The target was NADH-quinone oxidoreductase subunit C from Ignisphaera, or possibly one domain of it.

Target sequence: MKPNRDVYIVEAKNIREIMKNLKNIYEDNLYLATIVGVDKIKENLFELNYFIHIVPLGKTIVIKTYIPRNEPKIDTILDIFPGSYEAEAEIYDLLGIEFIGNNYLRRGFFVPADVVSQNIYPLRKDAQV

Starting binder sequence: SEEEESLEIFLEIAKIIAKSVKDGFLAEKSDGKIFVFDGNDDSDEPIIFESEEEYLEWLKENR

Every structure here, and every gain, loss or lack of change, is a computational estimate rather than a measurement.

The first candidate combined F10L and I17L in the binder's first helix, and it ranked lower than the starting design. Phe10 had rested against the target's Leu57 and Lys59, and Ile17 against its Tyr8 and Ile18. The leucine version could not be docked reliably, hinting that shape mattered at one or both sites, beyond simple hydrophobicity.

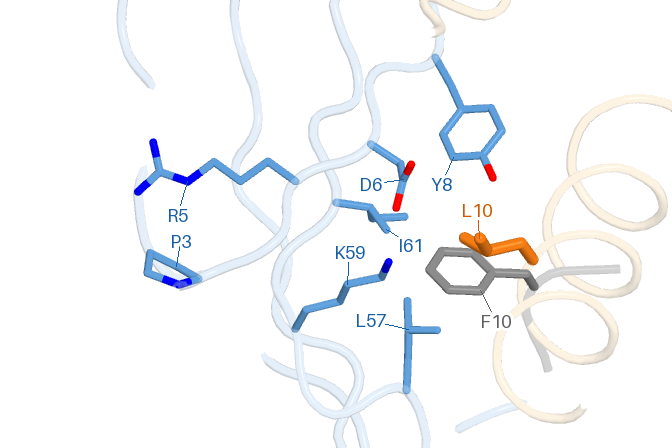
F10L near the target's Tyr8, Leu57 and Lys59, with the old side chain in gray, the new one in orange and target residues in blue. Dashes in these pictures mark polar contacts in a single prediction; some don't hold up in repeat predictions, and the text doesn't count them.

Next came L26F and K29E in the binder's first strand. The pair was predicted to be helpful and became the running best. Glu29 kept the backbone hydrogen bond to the target's Val7 and added a salt bridge to its Lys64, a natural partner for an acid. Phe26 only grazed the target's Ile9 and Val10, whereas leucine had leaned on its Tyr8. The credit could not be divided from this candidate alone.

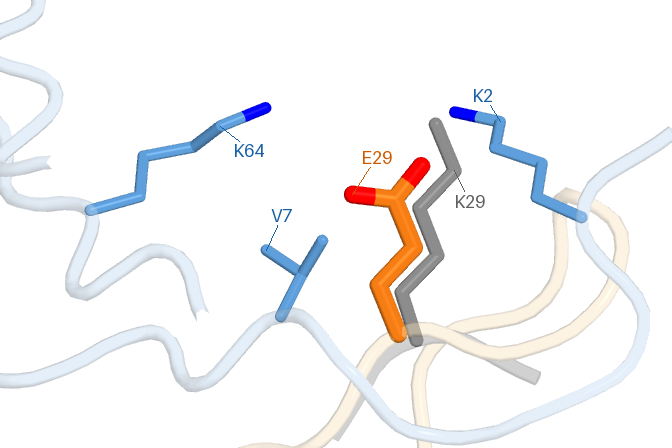
K29E with the target's Lys2, Val7 and Lys64.

D23Y, in the loop after the first helix, and S30W, in the first strand, were together expected to hurt. Tyr23 preserved a backbone hydrogen bond to the target's Lys13 but gave up a negative charge beside that lysine. Trp30 lay against the target's Pro3, where serine had touched Arg5. The added aromatic bulk apparently bought little, and both were dropped.

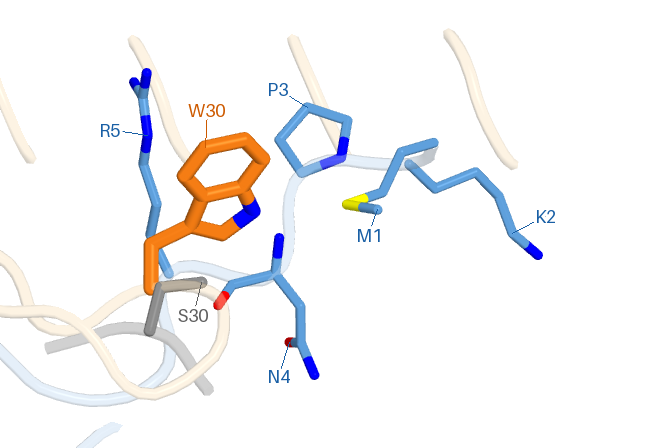
S30W beside target residues Met1 through Arg5.

With F10R and E12W in the first helix, the binder ranked lower than the running best. Arg10 formed a salt bridge to the target's Asp6 but lacked the phenylalanine's packing on Leu57 and Lys59. Trp12 only skimmed the target's Tyr26, to which glutamate had hydrogen bonded, and the binder's Ile9 and Ile13 lost that ring too. The new charge pair seemed poor compensation.

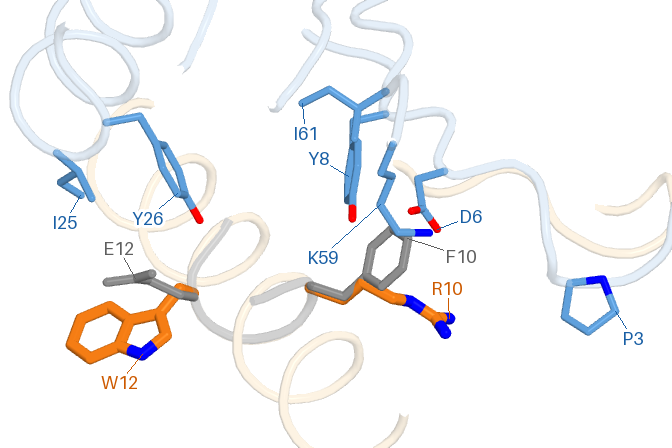
F10R and E12W near the target's Asp6, Tyr8, Tyr26 and Lys59.

A candidate carrying E8K and I13V, in the same helix, ranked higher and took over as the running best. Position 8 made no lasting contact with either side chain. Val13 retained the target's Tyr8 and Tyr26 while exchanging Ile54 for Leu22 and Ile61. Nearby, the binder's Glu2 and Glu5 reached the target's Leu57, and Ser6 hydrogen bonded to its Lys59, although some other packing disappeared. The smaller valine may have let the helix settle better, but it was never tested alone.

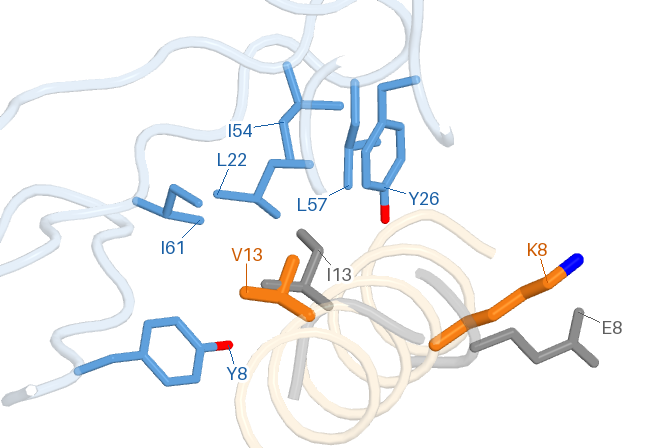
I13V and E8K with the target's Tyr8, Leu22, Tyr26, Ile54, Leu57 and Ile61.

In the second helix, E52R with L56I was predicted to be very harmful. Glu52 had formed salt bridges to the target's Lys40 and Lys64 and a hydrogen bond to its Tyr66, while Leu56 packed against the target's Glu43 and Tyr66. No trustworthy binding arrangement emerged for this candidate. Arginine would face like charges in those lysines, and beta-branched isoleucine suits a helix less well than leucine, so either could have contributed.

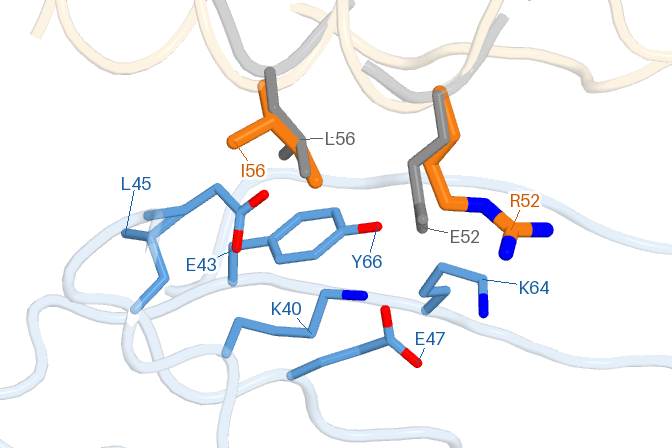
L56I and E52R near the target's Lys40, Glu43, Lys64 and Tyr66.

The single substitution E28I, in the first strand, was expected to help greatly and was carried forward. Both side chains lay against the target's Tyr8, so no new partner accounted for the gain. Isoleucine plausibly offered the ring a better nonpolar surface without a charge to shield from water, and its branching favors a strand.

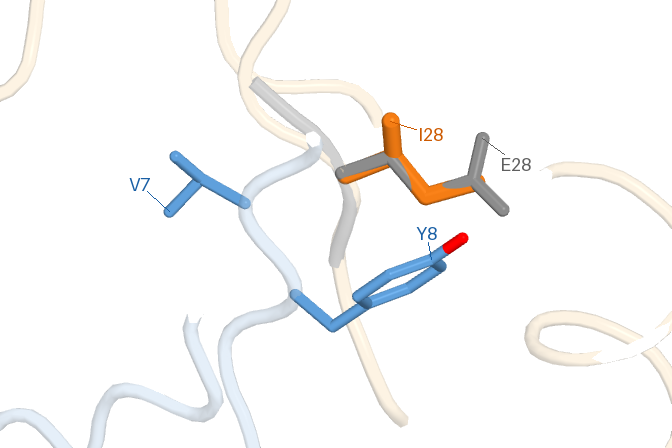
E28I beside the target's Val7 and Tyr8.

Pairing V21K, in the loop after the first helix, with E52Q, in the second helix, ranked far lower. The binder shifted on the target, and Lys21 touched the target's Val10 where valine had touched Asn14. Gln52 still hydrogen bonded to the target's Tyr66, but the salt bridges to Lys40 and Lys64 were gone. This again suggested a need for negative charge at 52, though Lys21 might have shared the blame.

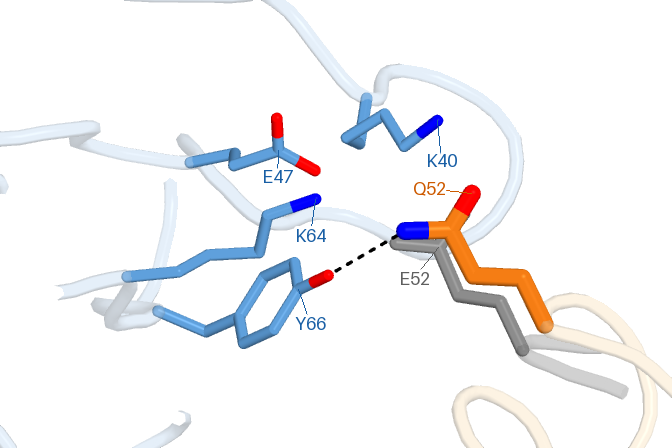
E52Q among the target's Lys40, Glu47, Lys64 and Tyr66.

A14M, in the first helix, was predicted to be harmless but offered no clear gain, and it was not kept. Methionine reached the target's Tyr8, which alanine had hardly brushed, and the binder's Ile17 picked up the target's Val10. There seemed to be room for extra bulk here but little need for it.

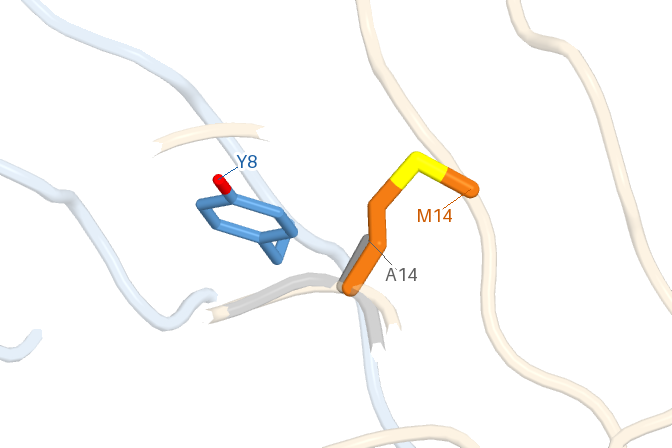
A14M next to the target's Tyr8.

Back in the first strand, A27K was expected to hurt badly. Like alanine, lysine packed on the target's Ile9 and hydrogen bonded to its backbone. The neighbors changed, however: the binder's Phe25 lost a backbone hydrogen bond to the target's Glu11, Phe10 lost its packing on Tyr8, and Glu29 moved its packing from Val7 to Ile9. A long, charged side chain probably fitted poorly where the two strands met, despite a few new contacts elsewhere.

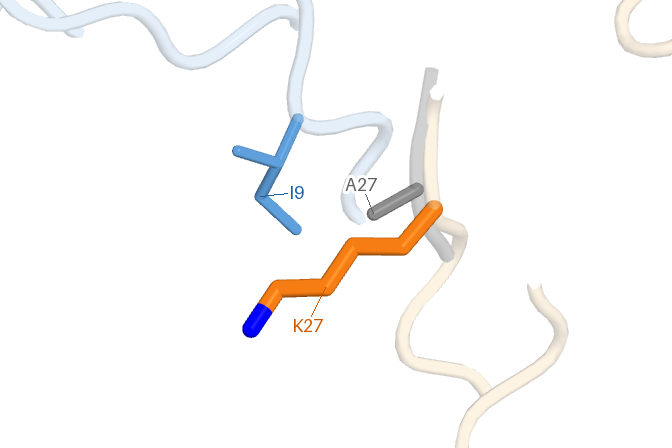
A27K against the target's Ile9.

The candidate with I17D in the first helix and L56V in the second ranked far lower, and its placement on the target was uncertain. Ile17 had nestled against the target's Tyr8 and Ile18, a nonpolar setting where an aspartate would be costly to bury. Leu56 had spanned the target's Glu43, Leu45 and Tyr66, perhaps too far for valine to reach.

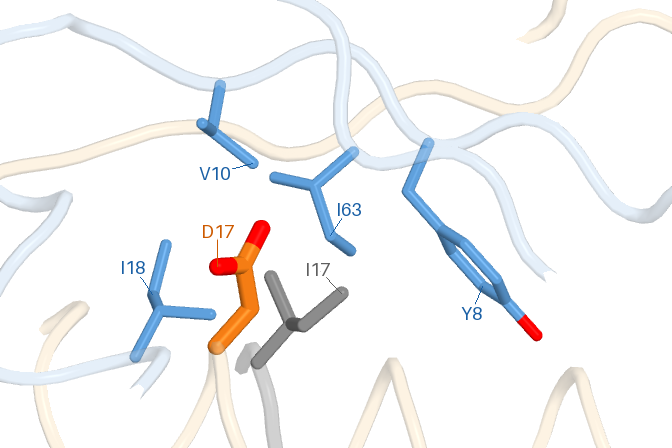
I17D, overlaid on the earlier design's pose, with the target's Tyr8, Val10, Ile18 and Ile63.

E12F in the first helix and Y55H in the second were predicted to be very harmful together. Phe12 packed on the target's Ile25 and Tyr26 at the expense of the hydrogen bond to Tyr26, while His55 touched the target's Ile9 as tyrosine had. The binder's Val13 lost the target's Leu22 and Tyr26. As with tryptophan earlier, a large ring at 12 may have pried the helix away.

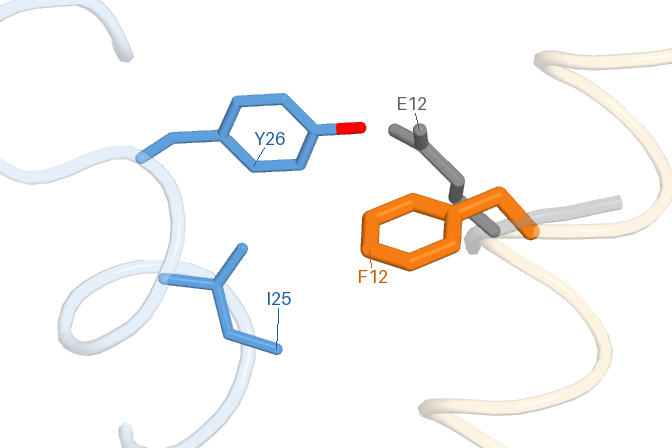
E12F with the target's Ile25 and Tyr26.

Combining F10Y in the first helix with V21D in the following loop also ranked far lower. Tyr10 reproduced the phenylalanine's contacts with the target's Asp6 and Tyr8. Asp21 gained a hydrogen bond to the target's Asn14 but sat close to its Glu11. Repulsion between those acids was a plausible cause, although a cost from tyrosine's hydroxyl could not be excluded.

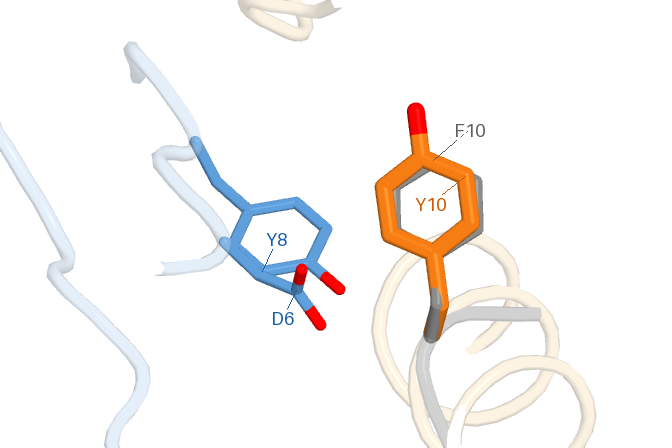
F10Y near the target's Asp6 and Tyr8.

F26L restored the original leucine in the first strand and was expected to hurt considerably. Phe26 had made only glancing contact with the target's Ile9 and Val10. Leucine packed on the target's Tyr8, but the binder's Ile28 lost that same ring. Phenylalanine therefore mattered in this background, perhaps by supporting the binder's fold and positioning its neighbors.

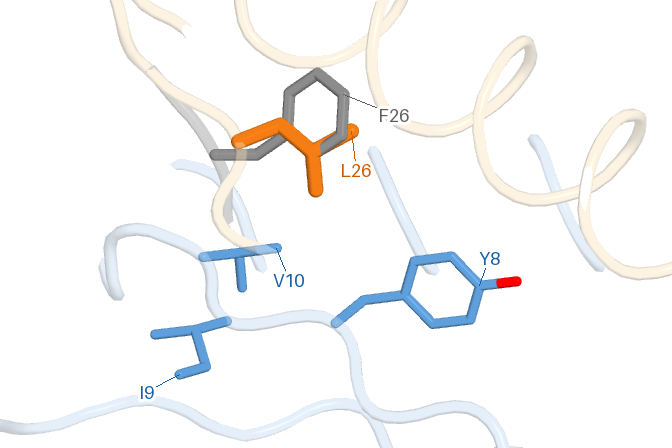
F26L beside the target's Tyr8, Ile9 and Val10.

E12D in the first helix and R63L at the binder's C-terminus ranked about level with the running best, which stayed unchanged. The shorter Asp12 lost the hydrogen bond to the target's Tyr26. Leu63 packed on the target's Leu45, where arginine had had no stable partner, and the binder's Leu59 and Lys60 met the target's Tyr66 and Glu43. These effects may have canceled, or each may have been minor.

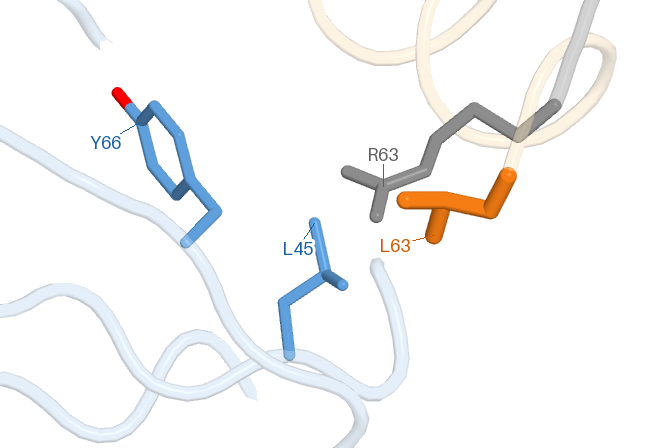
R63L near the target's Leu45 and Tyr66.

S6P in the first helix, together with F26S in the first strand, was predicted to be severely harmful, and no dependable complex was obtained. Ser6 had hydrogen bonded to the target's Lys59; proline lacks that hydroxyl and tends to disrupt helices. Serine at 26 removed the ring beside the target's Ile9 and Val10, which even leucine had failed to replace.

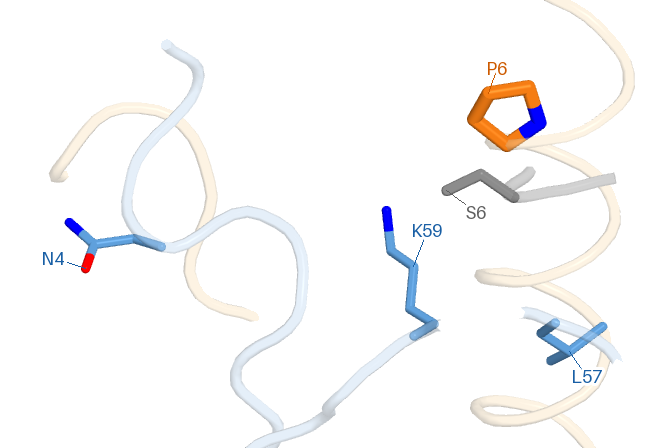
S6P with the target's Asn4, Leu57 and Lys59.

S20T, at the end of the first helix, and G39K, in a loop, ranked higher as a pair and became the running best. Thr20 kept serine's packing on the target's Glu17 and Ile18 and its hydrogen bond to Asn21, with an extra methyl group that may have improved the fit. Position 39 had no persistent contact before or after. The binder's Asp23 gained a salt bridge to the target's Lys13, and Leu59 gained packing on its Tyr66, while Val21 lost its Asn14. Neither substitution could be credited separately.

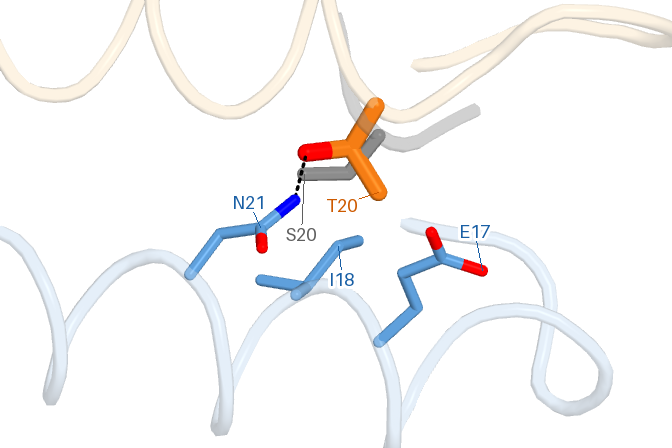
S20T with the target's Glu17, Ile18 and Asn21.

That candidate was the best overall. Carrying E8K, I13V, S20T, L26F, E28I, K29E and G39K, it ranked far higher than the starting design and had a confidently predicted interface.

Final binder sequence: SEEEESLKIFLEVAKIIAKTVKDGFFAIESDGKIFVFDKNDDSDEPIIFESEEEYLEWLKENR

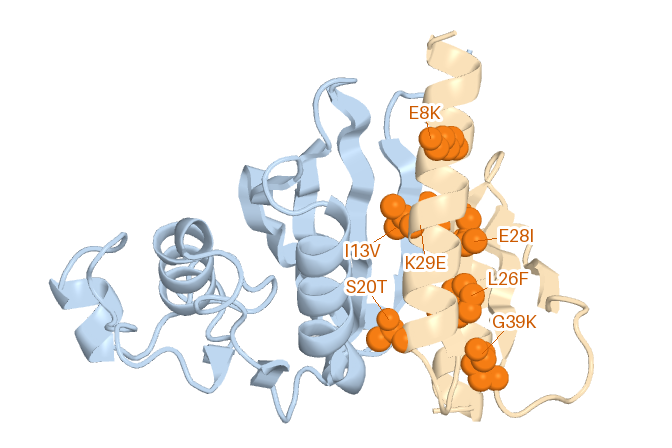
The whole final complex, with the target in pale blue, the binder in pale orange and side chains that differ from the start as orange spheres.

For this target, the predictions favor a binder strand that pairs with the backbone at the target's Val7 and Ile9. The clearest preferences, each from a single substitution, were alanine over lysine at binder position 27, isoleucine over glutamate at 28 against the target's Tyr8, and phenylalanine over leucine at 26, despite its light contact with the target.

With less certainty, since the evidence came from paired substitutions, they favor a first helix that lays Phe10, Val13 and Ile17, alongside the untested Ile9 and Ile16, over the target's nonpolar patch of Tyr8, Ile18, Leu22, Tyr26 and Ile61. Small hydroxyl side chains at binder positions 6 and 20 suit the target's Lys59 and Asn21. Acids at 23, 29 and 52 complement its Lys13, Lys40 and Lys64, while the binder's Tyr55 and Leu56 cover its Tyr66.

The predictions argue against large rings at binder position 12, charges at 17, 21 or 27, proline at 6, beta branching at 56 and loss of the acid at 52. Added contact alone, as with methionine at 14, was not enough to make a design rank higher.